The target is an HTH cro/C1-type domain-containing protein from Streptomyces shenzhenensis, and the binder is a helical miniprotein of 64 residues. All structures and binding outcomes here are computational estimates, and none has been measured.

Target sequence, which may cover only part of the protein: MAEYQADLMRLASAVKARRLELRWSKQRAADEAGVTIVTYRNVEAGRSARETTYAGIDRAFDWAPGTCTAILQGAESPQPAGTVVEGVRYVSPAATSLDAEETIRRVVQDVMIAVLPDATAREISAANETIIETLKRKGVLRAT

Starting binder: SEDMEQFEDFVKLLEEYIDKEVDFDEAIEKLDEIIEKYPSPDSDIKFDGYLKILELVKELEDAQ

This is the structural model for those sequences.
Amino acid sequence: MAEYQADLMRLASAVKARRLELRWSKQRAADEAGVTIVTYRNVEAGRSARETTYAGIDRAFDWAPGTCTAILQGAESPQPAGTVVEGVRYVSPAATSLDAEETIRRVVQDVMIAVLPDATAREISAANETIIETLKRKGVLRAT
Amino acid sequence: SEDMEQFEDFVKLLEEYIDKEVDFDEAIEKLDEIIEKYPSPDSDIKFDGYLKILELVKELEDAQ
């Protein structure tokens, strides 16, 4: 039915938007909702799911119980459970007074190690320098 | 390797974000696509890691 498919696409969009607001990967969202990654991907692809899947998503996303179902029935906005989590991911500048290139390099190195688990030390170093040189070339870091 | 290709895709995204071709929310969405292009058991770690770099750049720009 075309109207039910539009409702499913509206739900898929709302679910994706909330997940990215939470700064979660799809795998994280599936884990928090208590479903498989395949099941979770189907919801974000605009496919129907069982009520238990929707209940898991509602709970994981801090939505009021029945929010996914309400969206399918024509609601346009997610129904928060009373909190967007106060883990405000800093619109405030408290940590941004760091001007030490060395601190930034350490963060980048820790990330490169995590995202390139099979890379050699030489490859990690090259990736670090690619990021740092990009930031310098773009004026985010001082070029010195 | 697939990890290095993913890294190269991220560097391009980082440039697009700094150049204001995308805003922060769009950058997160594109990062999500980059992660899904090369799915792995470590996808959440990679998403979180690359996101930390985007957040760092956003904080540096907001402080200026």
């Amino acid at each position: 039915m075309a109207e039910y498919q539009a409702d499913l696409m509206r739900l898929a969009s709302a679910v994706k938007a909330r997940r990215l607001e939470l700064r979660w990967s799809k795998q994280r969202a599936a884990d928090e909702a208590g479903v498989t990654i395949v099941t979770y991907r189907n919801v974000e692809a605009g496919r129907s799911a069982r009520e238990t899947t929707y209940a898991g998503i509602d709970r994981a996303f801090d939505w009021a119980p029945g929010t996914c179902t309400a969206i399918l029935q024509g609601a346009e906005s997610p129904q928060p459970a009373g909190t967007v989590v106060e883990g405000v991911r800093y619109v405030s500048p408290a940590a941004t007074s760091l001007d030490a290139e060395e601190t930034i390099r350490r963060v980048v190195q820790d990330v490169m190690i995590a995202v390139l688990p099979d890379a050699t030390a030489r490859e990690i170093s090259a990736a670090n320098e690619t990021i740092i040189e990009t930031l310098k070339r773009k004026g985010v870091l001082r070029a010195t | 390797s697939e990890d290095m290709e993913q890294f190269e895709d991220f560097v391009k995204l980082l440039e697009e974000y700094i150049d204001k071709e995308v805003d922060f929310d769009e950058a997160i969405e594109k990062l999500d696509e980059i992660i899904e292009k090369y799915p792995s058991p470590d996808s959440d770690i990679k998403f979180d890691g690359y996101l930390k770099i985007l957040e760092l750049v956003k904080e540096l720009e907001d402080a200026q």

The site has two parts. Near the target's N-terminus lies a basic patch that includes Lys16, Arg19 and Arg23, faced by the binder's second helix. Toward its C-terminus lies a largely hydrophobic surface that includes Ile104, Val111, Val115 and Ile131, faced by the first and third helices. Each step makes one or more swaps in the best design so far, called the reference, which is initially the starting binder.

## Step 1: positions 49 and 51

The variant with asparagine in place of Gly49 and valine in place of Leu51 has about the same predicted affinity as the reference. In the third helix, Gly49 only grazes the target's Val111 and Val115, whereas asparagine reaches Val111 and Ala114. Valine gives up leucine's faint contact with target Arg23. The added packing brings no net benefit, and neither swap is kept.

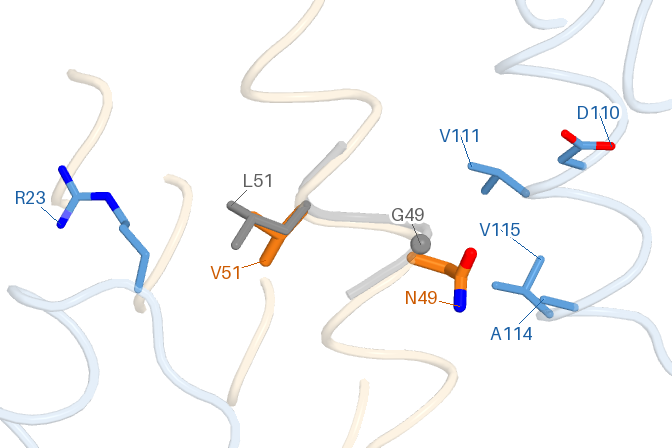
Asn49 and Val51 near target Arg23, Val111, Ala114 and Val115, with old side chains gray, new ones orange and target residues blue. Here and below, any dashes link polar atoms that lie close in one sampled model; the text follows the consensus of the predictions, so the two can differ.

## Step 2: position 24

Glutamine in place of Phe24 makes predicted binding no different. The ring, on the second helix, lies against the target's Arg23, which glutamine hardly reaches. Binder Glu55 also loses its salt bridge to that arginine. Neither interaction seems essential, and the reference stands.

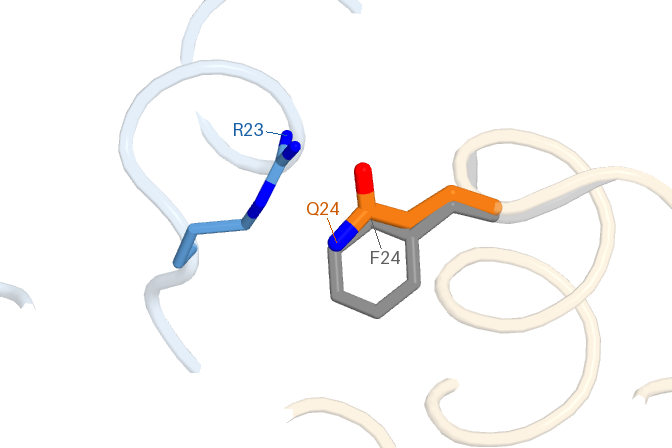
Glutamine in place of Phe24, beside target Arg23.

## Step 3: positions 32 and 44

Glutamates in place of Asp32 and Asp44 leave the binder's modelled hold on the target as it was. The longer Glu32 keeps the salt bridge to target Arg19, meets Ser25 and Lys26, and hydrogen-bonds to the Lys26 backbone. Glu44 hydrogen-bonds to target Ser25 and touches Gln27. Such bonds may do little more than replace bonds to water, and the swaps are dropped.

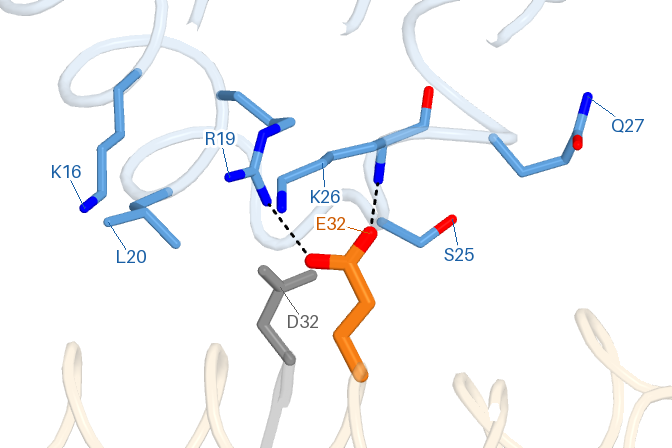
Glutamate in place of Asp32, near target Arg19, Ser25 and Lys26.

## Step 4: positions 46 and 60

If the binder acquires glutamate in place of Lys46 and methionine in place of Leu60, the complex is expected to be as stable as before. Position 46 rests on the target's Val115 with either charge, which suggests that the contact uses the side chain's carbon stem. Methionine keeps leucine's contacts with target Ile104 and Val140 and adds Leu141, while some contacts with the basic patch lapse. The reference is unchanged.

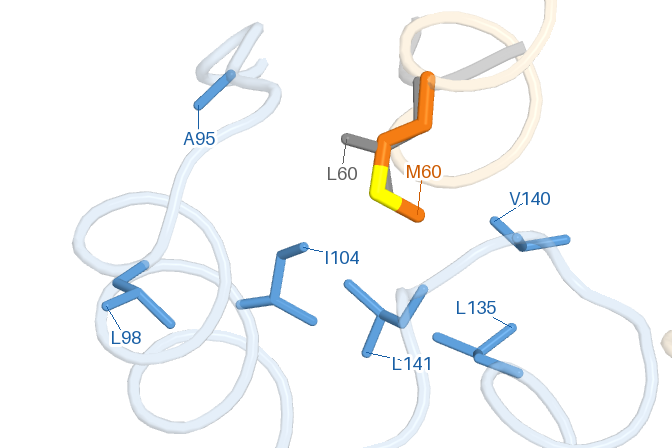
Methionine in place of Leu60, near target Ile104, Val140 and Leu141.

## Step 5: position 10

For leucine in place of Phe10, the predicted outcome is no change in affinity. The smaller side chain, on the first helix, no longer makes steady contact with the target's Ile131. Gains elsewhere, such as binder Ile45 against target Ala114, may compensate. Phe10 stays.

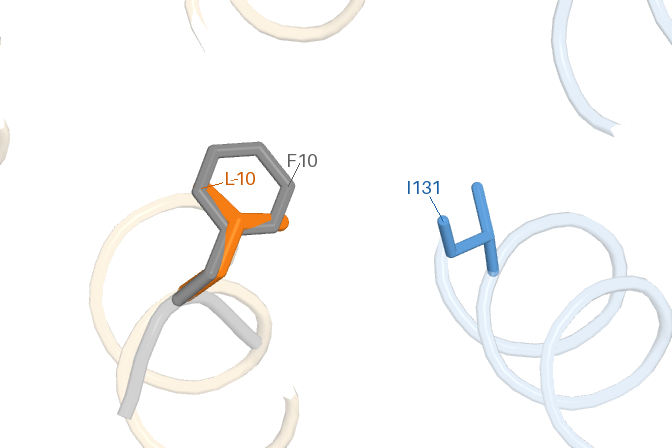
Leucine in place of Phe10, beside target Ile131.

## Step 6: position 29

With leucine in place of Glu29, computed binding resembles that of the reference. Glutamate lies against the target's Lys16 without a salt bridge, while leucine settles against target Leu20. Elsewhere, binder Asp44 gains a hydrogen bond to Ser25, and binder Glu36 loses its bridge to Arg41. The exchange appears even and is not carried forward.

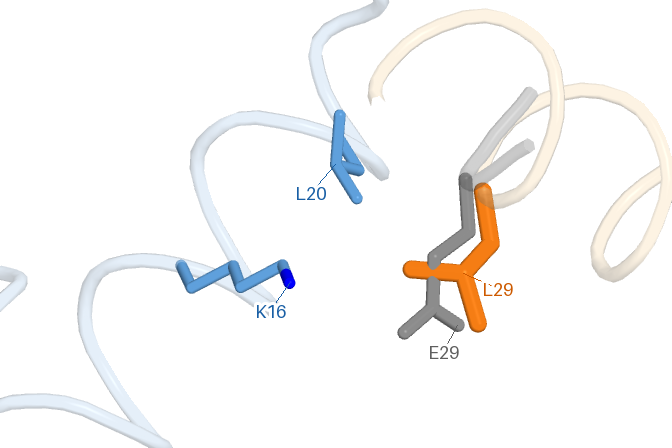
Leucine in place of Glu29, near target Lys16 and Leu20.

## Step 7: positions 28 and 56

The variant with valine in place of Ile28 and methionine in place of Leu56 shows a gain in predicted affinity. Valine preserves the contacts with the target's Leu20 and Arg23. The longer, more flexible methionine keeps target Ile104 and also reaches Val107. Meanwhile, binder Asp25 takes over from Glu55 as the salt-bridge partner of Arg23.

Fuller hydrophobic packing is a plausible cause, but this step cannot separate the two swaps. Both enter the new reference.

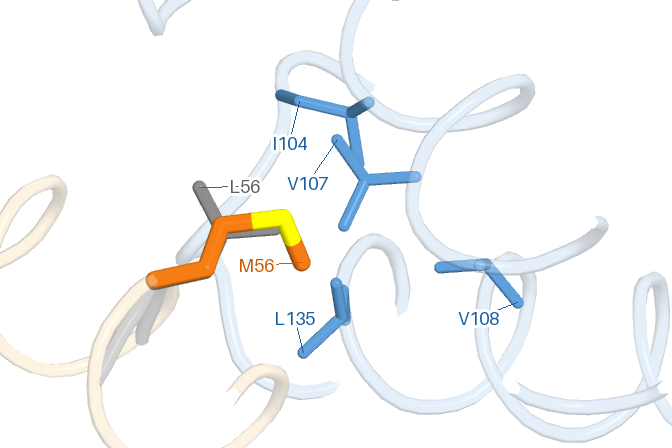
Methionine in place of Leu56, near target Ile104 and Val107.

## Step 8: position 15

Phenylalanine in place of Glu15 makes predicted binding weaker. Both residues lie against the target's Thr134 and Lys138, but the ring cannot form glutamate's salt bridge to Arg137. Binder Asp19 also loses its packing against Lys138. These losses need not be the cause, since a bulky, rigid ring may itself sit poorly on this polar edge. Glu15 stays.

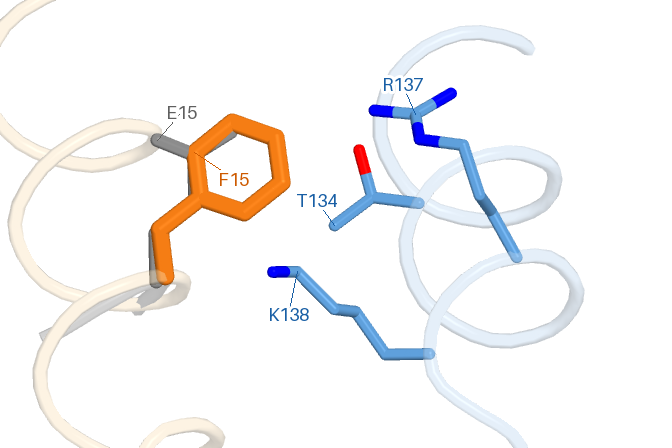
Phenylalanine in place of Glu15, near target Thr134, Arg137 and Lys138.

## Step 9: positions 60 and 61

Valine in place of Leu60, together with isoleucine in place of Glu61, leaves the modelled hold about where it was. At the end of the third helix, valine keeps the target's Val140 but trades Ile104 for Pro93. Isoleucine rests on Val140, which glutamate only brushes, and binder Glu59 gains a hydrogen bond to target Ser92. The packing seems to be redistributed without improving, so neither swap is kept.

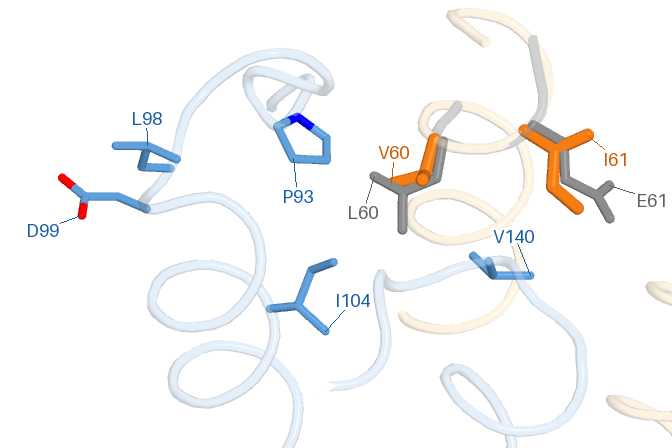
Val60 and Ile61 near target Pro93, Ile104 and Val140.

## Step 10: positions 14 and 50

Given methionine in place of Leu14 and phenylalanine in place of Tyr50, the complex is predicted to be as stable as before. Leu14 only skims the target's Ile131 and Leu135, whereas methionine packs against both and against Thr134. Binder Val57 loses its contact with Leu135, however, which may offset the gain. Position 50 still meets target Val115 without its hydroxyl. The reference stands.

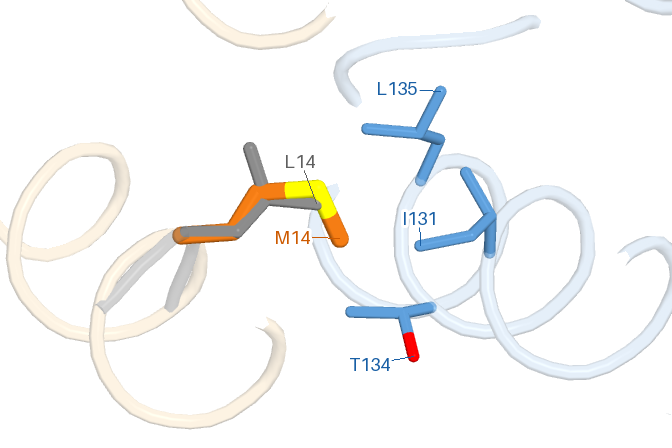
Methionine in place of Leu14, near target Ile131, Thr134 and Leu135.

## Step 11: positions 14 and 36

With phenylalanine in place of Leu14 and asparagine in place of Glu36, the prediction is a loss of affinity. The ring reaches the same target residues as methionine does, and binder Val57 again loses Leu135. Neutral asparagine gives up the salt bridge that Glu36 makes with target Lys26. Crowding by the ring, the lost charge or both could be responsible, and the pair is discarded.

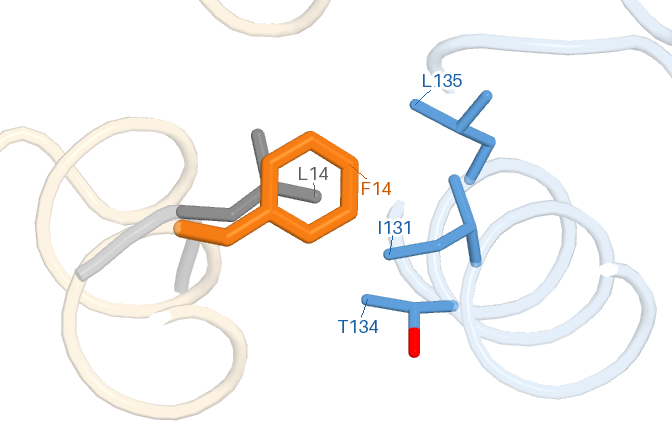
Phenylalanine in place of Leu14, near target Ile131, Thr134 and Leu135.

## Step 12: positions 7 and 56

With leucine in place of Phe7 and isoleucine in place of Met56, computed binding is similar to that of the reference. Leu7 keeps the target's Met112 and Ala127 but loses Thr130 and Ile131, while binder Met4 and Leu14 pick up contacts nearby. Isoleucine touches both target Ile104 and Val107, so that reach is not unique to methionine. Neither swap is adopted.

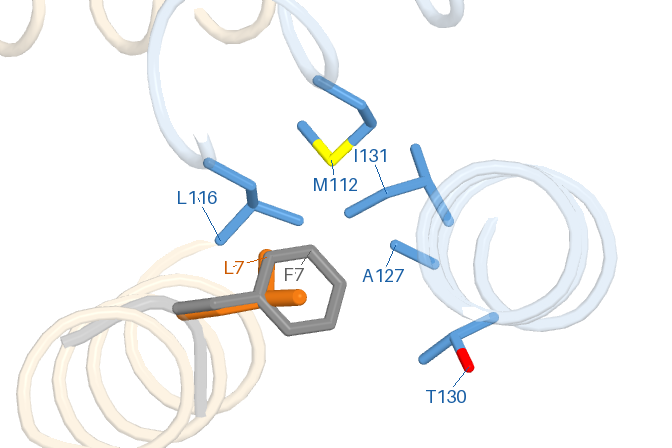
Leucine in place of Phe7, near target Met112, Ala127, Thr130 and Ile131.

## Step 13: position 15

The variant with isoleucine in place of Glu15 matches the reference in predicted affinity. Isoleucine touches only the target's Thr134. As with phenylalanine in step 8, the bridge to target Arg137 disappears and binder Asp19 loses its packing on Lys138, yet here there is no evident cost. The earlier loss therefore probably owes more to the ring than to the missing charge. Glu15 remains.

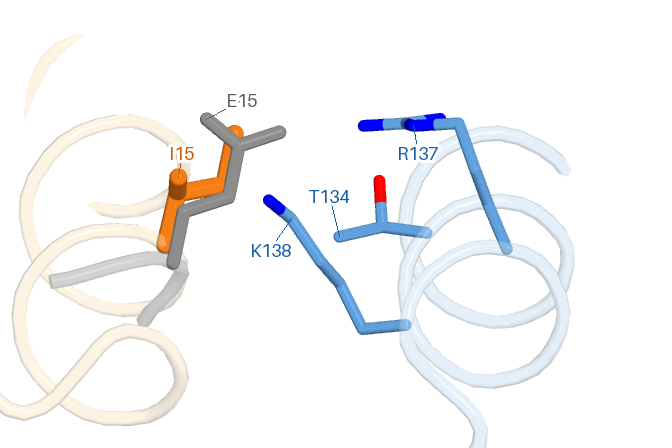
Isoleucine in place of Glu15, near target Thr134, Arg137 and Lys138.

## Step 14: position 50

Histidine in place of Tyr50 makes no appreciable difference to predicted binding. The smaller, more polar ring still lies against the target's Val115, and the other contacts hold. Together with step 10, this suggests that several kinds of ring can serve here. Tyr50 is retained.

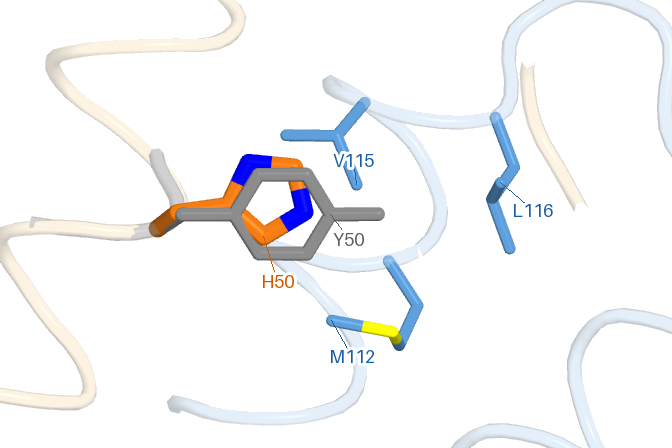
Histidine in place of Tyr50, near target Met112, Val115 and Leu116.

## Step 15: position 29

Aspartate in place of Glu29 leaves the binder with a tighter modelled hold on the target. In the current reference, glutamate merely rests on the target's Leu20. Aspartate keeps that contact and forms salt bridges with target Lys16 and Arg19. One turn along the helix, binder Asp32 gains a hydrogen bond to the backbone of target Lys26, though a few nearby packing contacts lapse.

The charge is the same, so the benefit probably comes from placement: the shorter side chain seems to hold its carboxylate where both basic residues can reach it. Asp29 joins the reference.

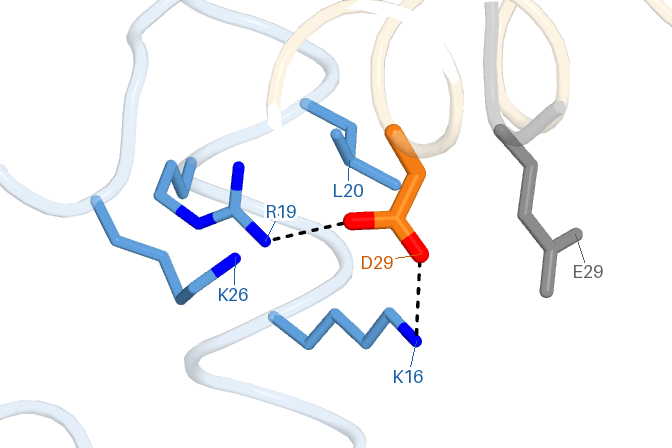
Aspartate in place of Glu29, near target Lys16, Arg19 and Leu20.

## Step 16: position 53

If the binder takes tryptophan in place of Ile53, the complex is expected to be far less stable. Isoleucine, in the middle of the third helix, sits against the target's Val111. Tryptophan also meets Val108, Met112, Val115 and Ile131, while binder Val57 loses target Leu135. The large indole probably overfills the space and disturbs the seating of the helix, so touching more of the target need not mean fitting it better. Ile53 stays.

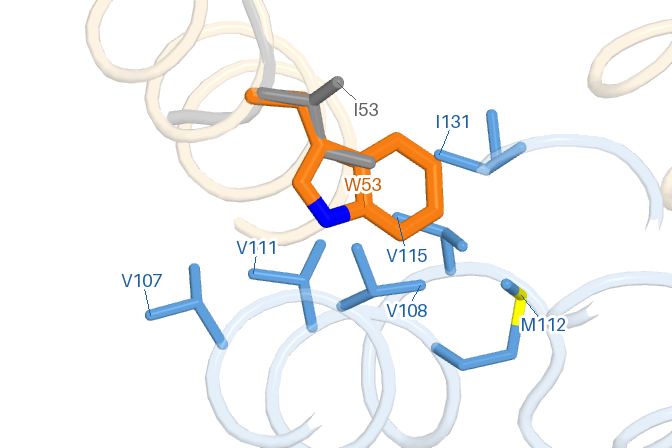
Tryptophan in place of Ile53, among target Val108, Val111, Met112, Val115 and Ile131.

## Step 17: positions 14 and 55

For alanine in place of Leu14 and histidine in place of Glu55, the predicted outcome is a large loss of affinity. Alanine gives up leucine's light contacts with the target's Ile131, Thr134 and Leu135, and may leave a cavity. Histidine packs against target Tyr90, replacing a backbone hydrogen bond between that residue and Glu55. Binder Phe24 and Asp25 also lose their grip on target Arg23. Either swap could drive the loss, and neither is kept.

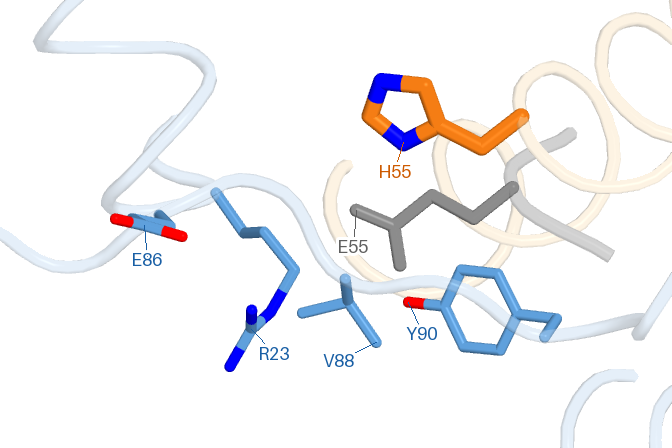
Histidine in place of Glu55, near target Arg23, Glu86, Val88 and Tyr90.

## Step 18: positions 28 and 49

With isoleucine in place of Val28 and alanine in place of Gly49, computed binding resembles that of the reference. Isoleucine contacts the target's Leu20 and Arg23 as valine does, and the bridge to Arg23 passes from binder Asp25 back to Glu55. Alanine adds packing against target Val111. Restoring Ile28 without a penalty hints that Met56 matters more in step 7, although Ala49 clouds the comparison. The reference stands.

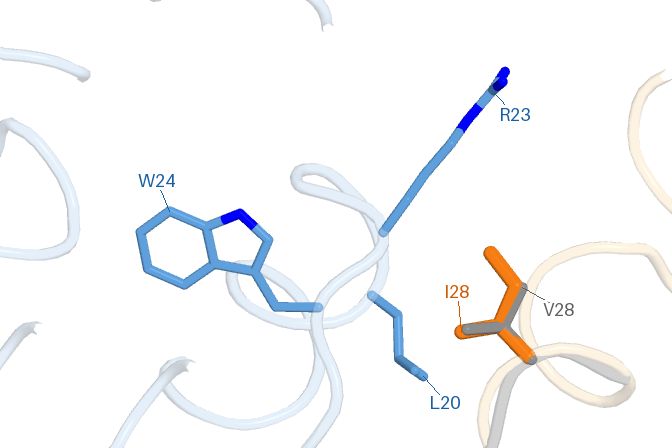
Isoleucine in place of Val28, near target Leu20, Arg23 and Trp24.

## The final design

The best design is the reference from step 15, carrying Val28, Asp29 and Met56. It is predicted to bind far better than the starting binder, and its interface is modelled with confidence.

Final binder: SEDMEQFEDFVKLLEEYIDKEVDFDEAVDKLDEIIEKYPSPDSDIKFDGYLKILEMVKELEDAQ

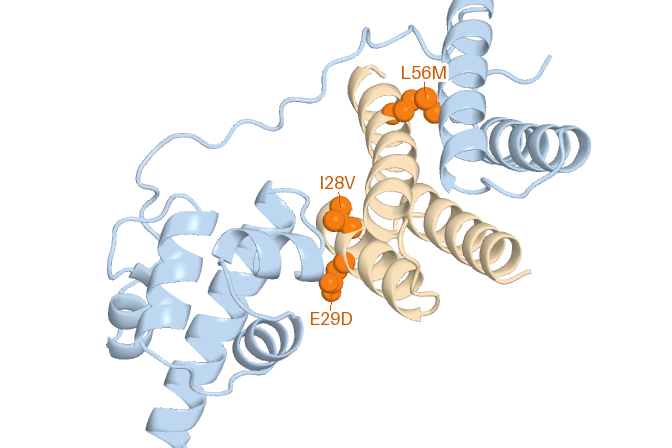
The whole final complex, with the target pale blue, the binder pale orange and the side chains that differ from the start as orange spheres.

At the target's basic patch, the predictions favor well-placed acidic side chains. The clearest case is aspartate at binder position 29, paired with target Lys16 and Arg19. Binder Asp25, Asp32 and Glu36 supply further salt bridges, and valine or isoleucine at position 28 covers target Leu20.

On the hydrophobic surface, the predictions favor moderately sized aliphatic residues along the third helix: isoleucine at 53 against target Val111, methionine or perhaps isoleucine at 56 against Ile104 and Val107, and Val57 and Leu60 against Val140. The first helix adds packing around target Ile131, with leucine or methionine at position 14. Binder positions 7, 10, 24 and 50 each appear to tolerate a smaller side chain.

The swaps to avoid, by these predictions, are tryptophan at 53 and phenylalanine at 15, along with the pairs Ala14 with His55 and Phe14 with Asn36, whose members are not tested alone. Overall, the models favor side chains that fit the available space and charges that reach their partners, while extra contact alone often brings nothing.